# Side-chain replacements in a nanobody against the ribonuclease P protein

This site asks a binder to handle opposite charges, exposed backbone and nonpolar surface within one patch of helices and loops. The target is the protein component of ribonuclease P from Gammaproteobacteria, and the binder is a nanobody. All structures and outcomes here are a computer model's reading of the interface, and none comes from an experiment.

Target sequence: MVSFSFPRQRRLLSAGDFRHVFDQACYKAYCPGLLLLAAPSQTEETRLGFVIGKKHVRLAVNRNRIKRVVRDSFRHHQHDLPPLDIIVLAVKGAANIDTQQLHGQLDKAWRQLCRKAQTKSHQDGQAPKTRNRAAKHQA

Starting nanobody, the first lead: EVQLVESGGGLVQAGGSLRLFCAASGFTVGDYSIAWLRQAPGKRREWVALISSEGYLFYADSVKDRFTISRDNAKNTVSLQMNSLKPEDTAIYFCARREPGGYRLWGQGTQVTVSS

Residues are numbered sequentially along each chain, not by an antibody scheme.

Variant 1. With asparagine in place of Leu50 and tyrosine in place of Phe58, both in CDR2, the nanobody is predicted to bind far worse. In the current lead, Leu50 grazes target Leu81, and Phe58 rests against target Pro82, Cys114, Ala117 and Gln118. The variant cannot be placed reliably on the target. Added polarity may be the cause, but neither replacement can be singled out.

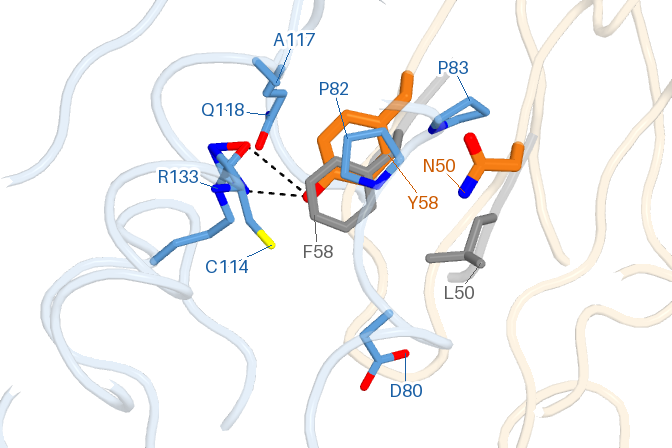
Tyrosine in place of Phe58 and asparagine in place of Leu50, with old side chains gray, new ones orange, and target residues including Pro82, Cys114 and Gln118 blue. The close-ups each come from a single predicted structure, whose polar contacts are dashed; a bond that most other predictions lack is treated as absent in the text.

Variant 2. Glutamine in place of Phe58, with aspartate in place of Gly101 in CDR3, makes predicted binding far worse. Phe58 loses the ring that covers the patch around target Pro82, while Gly101, lightly touching target Arg10 and Gln78, acquires a charged side chain. No dependable complex emerges to show which matters more.

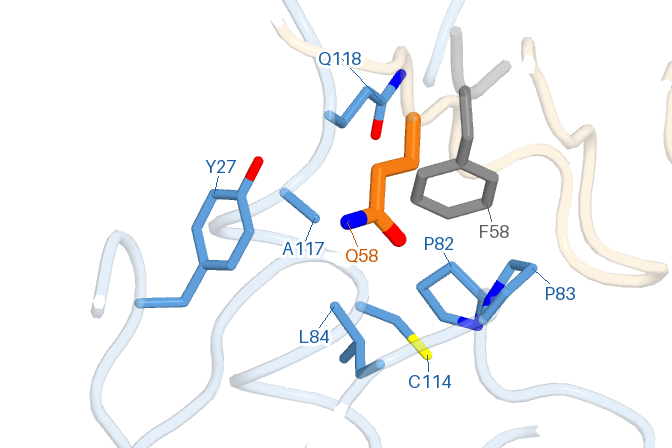
Glutamine in place of Phe58, with target Pro82, Cys114, Ala117 and Gln118.

Variant 3. Threonine in place of Tyr56 in CDR2 and arginine in place of Tyr103 in CDR3 give a design predicted to bind much worse. Tyr56 lies against target Arg115 and Gln118. Tyr103 meets target Glu44 and Glu45 and hydrogen-bonds to the Glu44 backbone. The variant's position is uncertain, but lost ring contacts may outweigh any attraction between arginine and the glutamates.

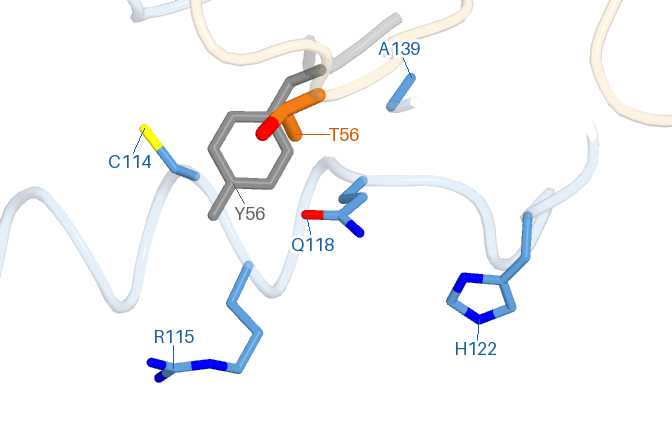
Threonine in place of Tyr56, with target Cys114, Arg115 and Gln118.

Variant 4. With leucine in place of Glu54 and tryptophan in place of Leu57, both in CDR2, the design is predicted to bind better and becomes the current lead. Glu54 has no stable partner, whereas Leu54 touches target Asp80, where removing a negative charge plausibly helps. Trp57 trades a backbone hydrogen bond with target Thr119 for packing and hydrogen bonds with target Gln118 and His122. The binder shifts, bringing its Ser52 and Ser53 onto target Asp80 and its Tyr59 off target Thr119.

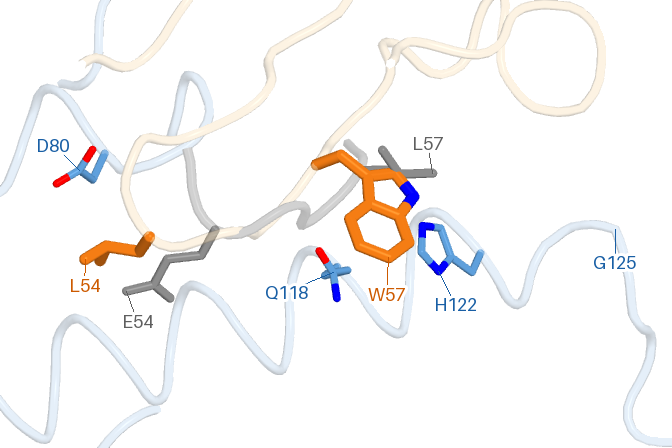
Tryptophan in place of Leu57 and leucine in place of Glu54, with target Asp80, Gln118 and His122.

Variant 5. Arginine in place of Tyr59 in CDR2 and proline in place of Glu99 in CDR3 worsen predicted binding. The old residues make backbone hydrogen bonds to target Ser121 and Gln78, respectively. Both bonds disappear, with Arg59 leaning on target Thr119 and Pro99 only brushing target His79. The shifted binder gains a salt bridge to target Glu45, but its framework residues Leu37 and Arg45 leave target Glu44, apparently a poor exchange.

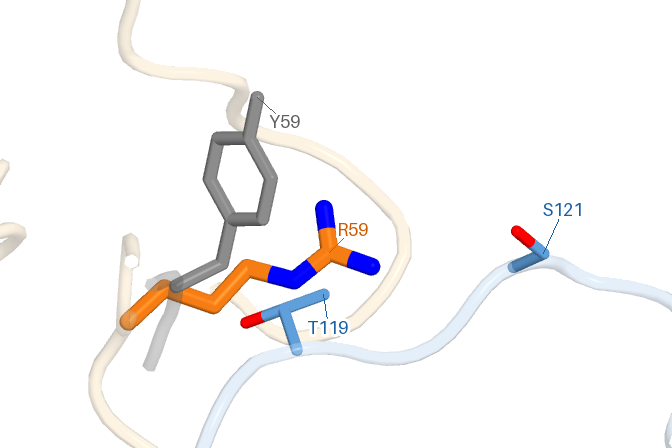
Arginine in place of Tyr59, with target Thr119 and Ser121.

Variant 6. Carrying lysine in place of Arg98 and tryptophan in place of Gly102, both in CDR3, this variant is predicted to bind better and takes over as the current lead. Where glycine hardly reaches the target, Trp102 fits against target Phe6, Pro7, Arg10, Phe74, Arg75 and Gln78 and hydrogen-bonds to the Ser5 backbone. Lys98 keeps target His79 and Leu81 but loses bonds to Thr46 and Gln78, and the binder repositions. A broad ring with a hydrogen-bond donor suits this partly nonpolar pocket, although the pair is not separated here.

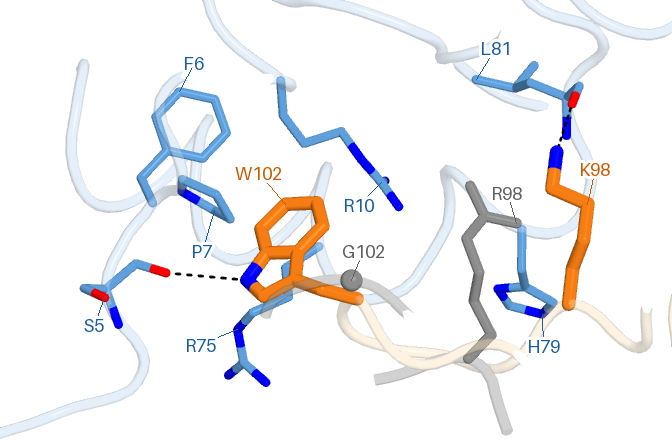
Tryptophan in place of Gly102 and lysine in place of Arg98, with target Ser5, Phe6, Pro7, Arg10, Arg75 and His79.

Variant 7. Tryptophan in place of Tyr56 and arginine in place of Gly101 lead to far worse predicted binding. Tyr56 sits against target Cys114, Arg115 and Gln118, and the Gly101 backbone now bonds to target Arg75 and Gln78. No reliable arrangement is found. Either larger side chain could crowd its site, and arginine would add positive charge near target Arg75.

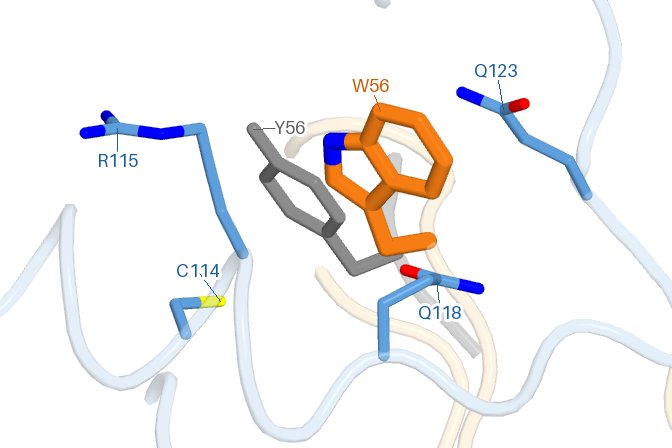
Tryptophan in place of Tyr56, overlaid on the earlier design's pose, with target Cys114, Arg115 and Gln118.

Variant 8. With aspartate in place of Trp102 and histidine in place of Arg104, both in CDR3, the nanobody is predicted to bind worse. Asp102 gives up the tryptophan's pocket and puts a negative charge near target Glu45. His104 escapes the like charge of target Arg10 but forfeits the salt bridge to Glu45. The binder shifts, and both replacements probably contribute to the decline.

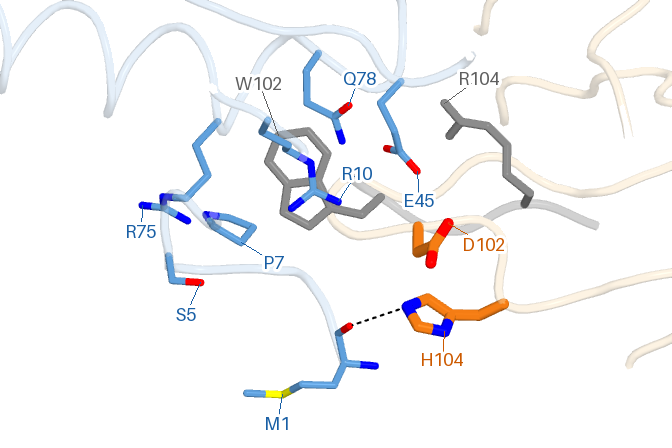
Aspartate in place of Trp102 and histidine in place of Arg104, with target Pro7, Arg10, Glu45 and Arg75.

Variant 9. Isoleucine in place of Asp31 in CDR1 and serine in place of Pro100 in CDR3 yield a design predicted to bind far worse. Position 31 has no lasting contact in either form. Pro100 presses on target His79, which serine only skims. As the binder moves, Gly101 exchanges its bonds to target Arg75 and Gln78 for one to Arg10, and Trp102 loses its bond to target Ser5. This suggests that proline's rigidity helps hold the loop in shape.

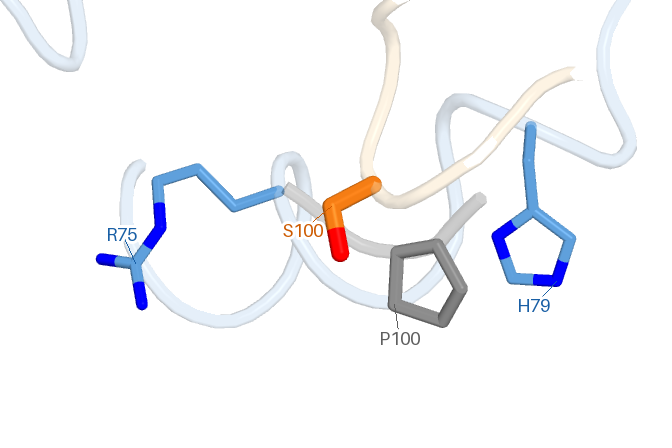
Serine in place of Pro100, with the old binder overlaid on the new pose beside target Arg75 and His79.

Variant 10. Glutamine in place of both Asp31 and Phe58 makes predicted binding much worse. Asp31 has no steady partner, whereas Phe58 covers target Pro82, Cys114, Ala117 and Gln118. The variant has no trustworthy placement. Since variant 2 shares Gln58, loss of the ring is the likelier cause.

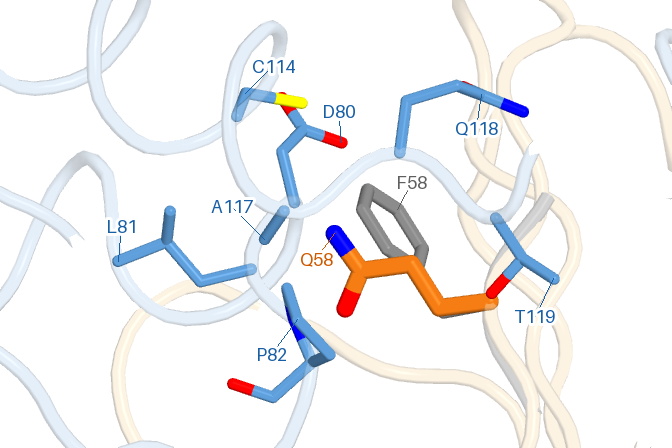
Glutamine in place of Phe58, overlaid on the earlier design's pose, with target Pro82, Cys114, Ala117 and Gln118.

Variant 11. With tyrosine in place of Ser53 and aspartate in place of Leu54, both in CDR2, the design is predicted to bind far worse. Ser53 hydrogen-bonds to target Asp80 through backbone and side chain, and Leu54 contacts target Asp80 and Arg111. The new contacts cannot be resolved, but crowding and charge repulsion at Asp80 are both plausible.

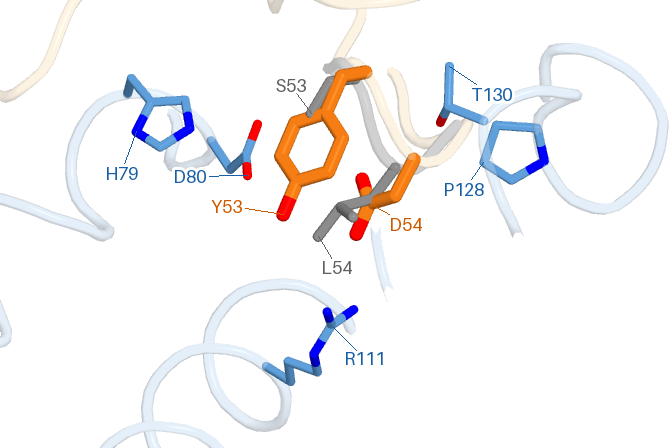
Tyrosine in place of Ser53 and aspartate in place of Leu54, overlaid on the earlier design's pose, with target His79, Asp80 and Arg111.

Variant 12. Leucine in place of Trp57 and arginine in place of Lys98 restore two starting residues. The result is predicted to bind better and becomes the current lead. Leu57 keeps the backbone bond with target Thr119 while shedding contacts with Gln118, His122 and Gln123. Arg98 meets target His79 and Leu81 just as lysine does. Elsewhere, Trp102 gains a backbone bond to target Arg10, while Leu50 and Leu54 lose some packing. These contacts do not clearly explain the gain.

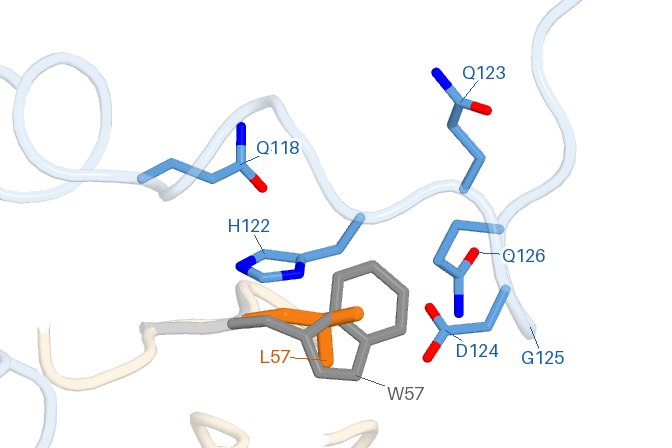
Leucine in place of Trp57, with target Gln118, His122 and Gln123.

Variant 13. Asparagine in place of Arg98 and valine in place of Trp102 give far worse predicted binding. No credible complex is obtained. Both side chains are shorter, so asparagine may miss the backbone of target Leu81, and valine probably cannot span the pocket lined by target Phe6, Pro7 and Phe74.

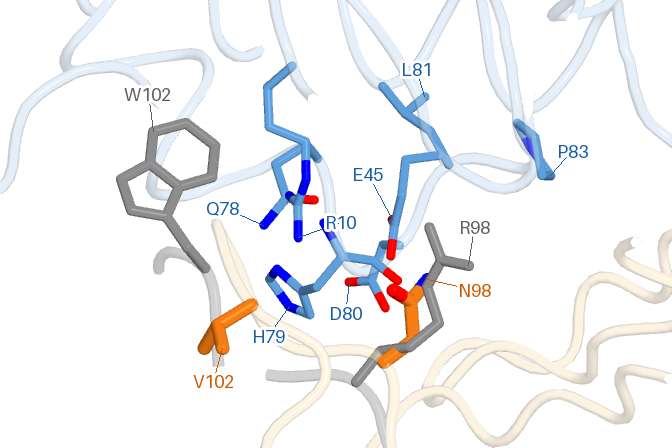
Valine in place of Trp102 and asparagine in place of Arg98, overlaid on the earlier design's pose, with target Arg10, Gln78, His79 and Leu81.

Variant 14. With alanine in place of Tyr56 and isoleucine in place of Gly101, the nanobody is predicted to bind far worse. Alanine removes the ring lying on target Cys114 and Gln118, and isoleucine may obstruct the loop's close approach to target Arg75 and Gln78. Without a dependable structure, the two effects remain conjecture.

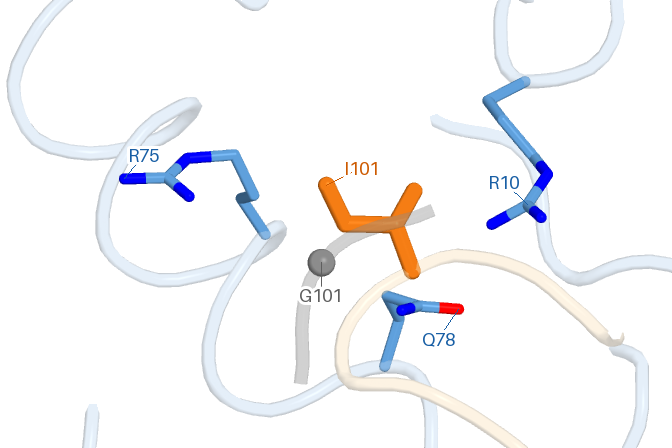
Isoleucine in place of Gly101, overlaid on the earlier design's pose, with target Arg10, Arg75 and Gln78.

Variant 15. Tyrosine in place of Phe58 and glutamine in place of Glu99 produce a design predicted to bind better, which becomes the current lead. Tyr58 retains the ring contacts with target Pro82, Ala117 and Gln118 and adds a hydrogen bond to the Cys114 backbone. Gln99, like glutamate, only grazes target Gln78 and His79, while Pro100 gains contact with target His76. Tyr58 also appears in variant 1, so that decline may reflect Asn50 or the different surrounding sequence.

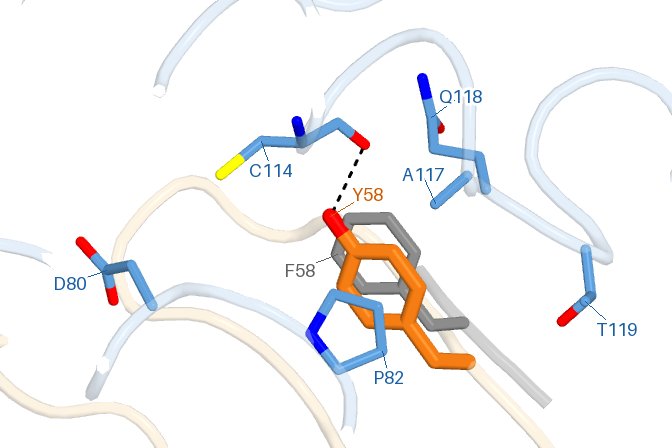
Tyrosine in place of Phe58, with target Pro82, Cys114, Ala117 and Gln118.

Variant 16. Aspartate in place of Ser33 in CDR1 and lysine in place of Arg104 make predicted binding far worse. Ser33 hydrogen-bonds to target Asp80 and the His79 backbone, while Arg104 pairs with target Glu45 and bonds to Gln78. The variant's placement is unreliable. Asp33 would probably repel target Asp80, and lysine may not bridge both of arginine's partners.

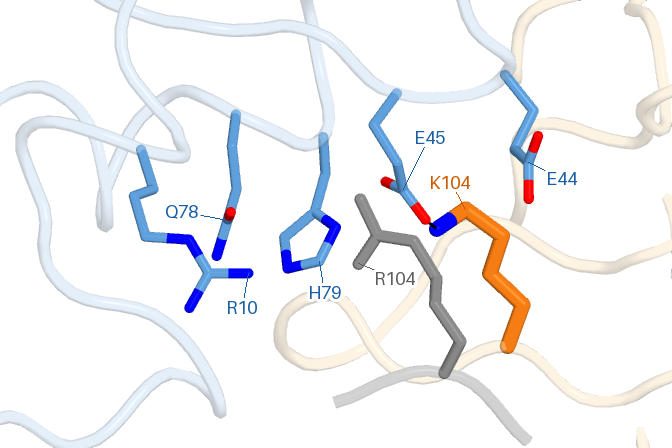
Lysine in place of Arg104, with target Arg10, Glu45 and Gln78.

The best design overall is variant 15, which differs from the start by Leu54, Tyr58, Gln99 and Trp102. It is predicted to bind far better than the starting nanobody, and its interface is modelled with confidence.

Final sequence: EVQLVESGGGLVQAGGSLRLFCAASGFTVGDYSIAWLRQAPGKRREWVALISSLGYLYYADSVKDRFTISRDNAKNTVSLQMNSLKPEDTAIYFCARRQPGWYRLWGQGTQVTVSS

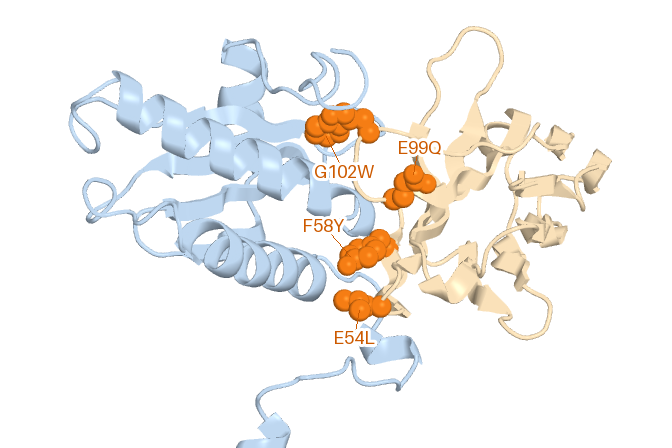
The whole final complex, with the target pale blue, the binder pale orange, and side chains that differ from the start as orange spheres.

Because every variant pairs two replacements, preferences at single positions are inferences. In CDR3, the predictions favor tryptophan at 102 for the pocket around target Phe6, Pro7 and Phe74, with Pro100 and Gly101 holding the loop against the helix bearing target Arg75. Arginines at 98 and 104 pair with target Glu45, and framework Leu37, Arg45 and Trp47 surround target Glu44. In CDR2, they favor tyrosines at 56 and 58 against target Cys114 and Gln118, with backbone bonds from 57 and 59 to target Thr119. Leucine suffices at 57. Near target Asp80, they favor small hydrogen-bonding serines at 33 and 53 and an uncharged residue at 54. They disfavor acidic side chains facing target Asp80 or Glu45, bulk at binder position 53, any of the tested substitutes for Gly101, and loss of the rings at 56, 58 and 102.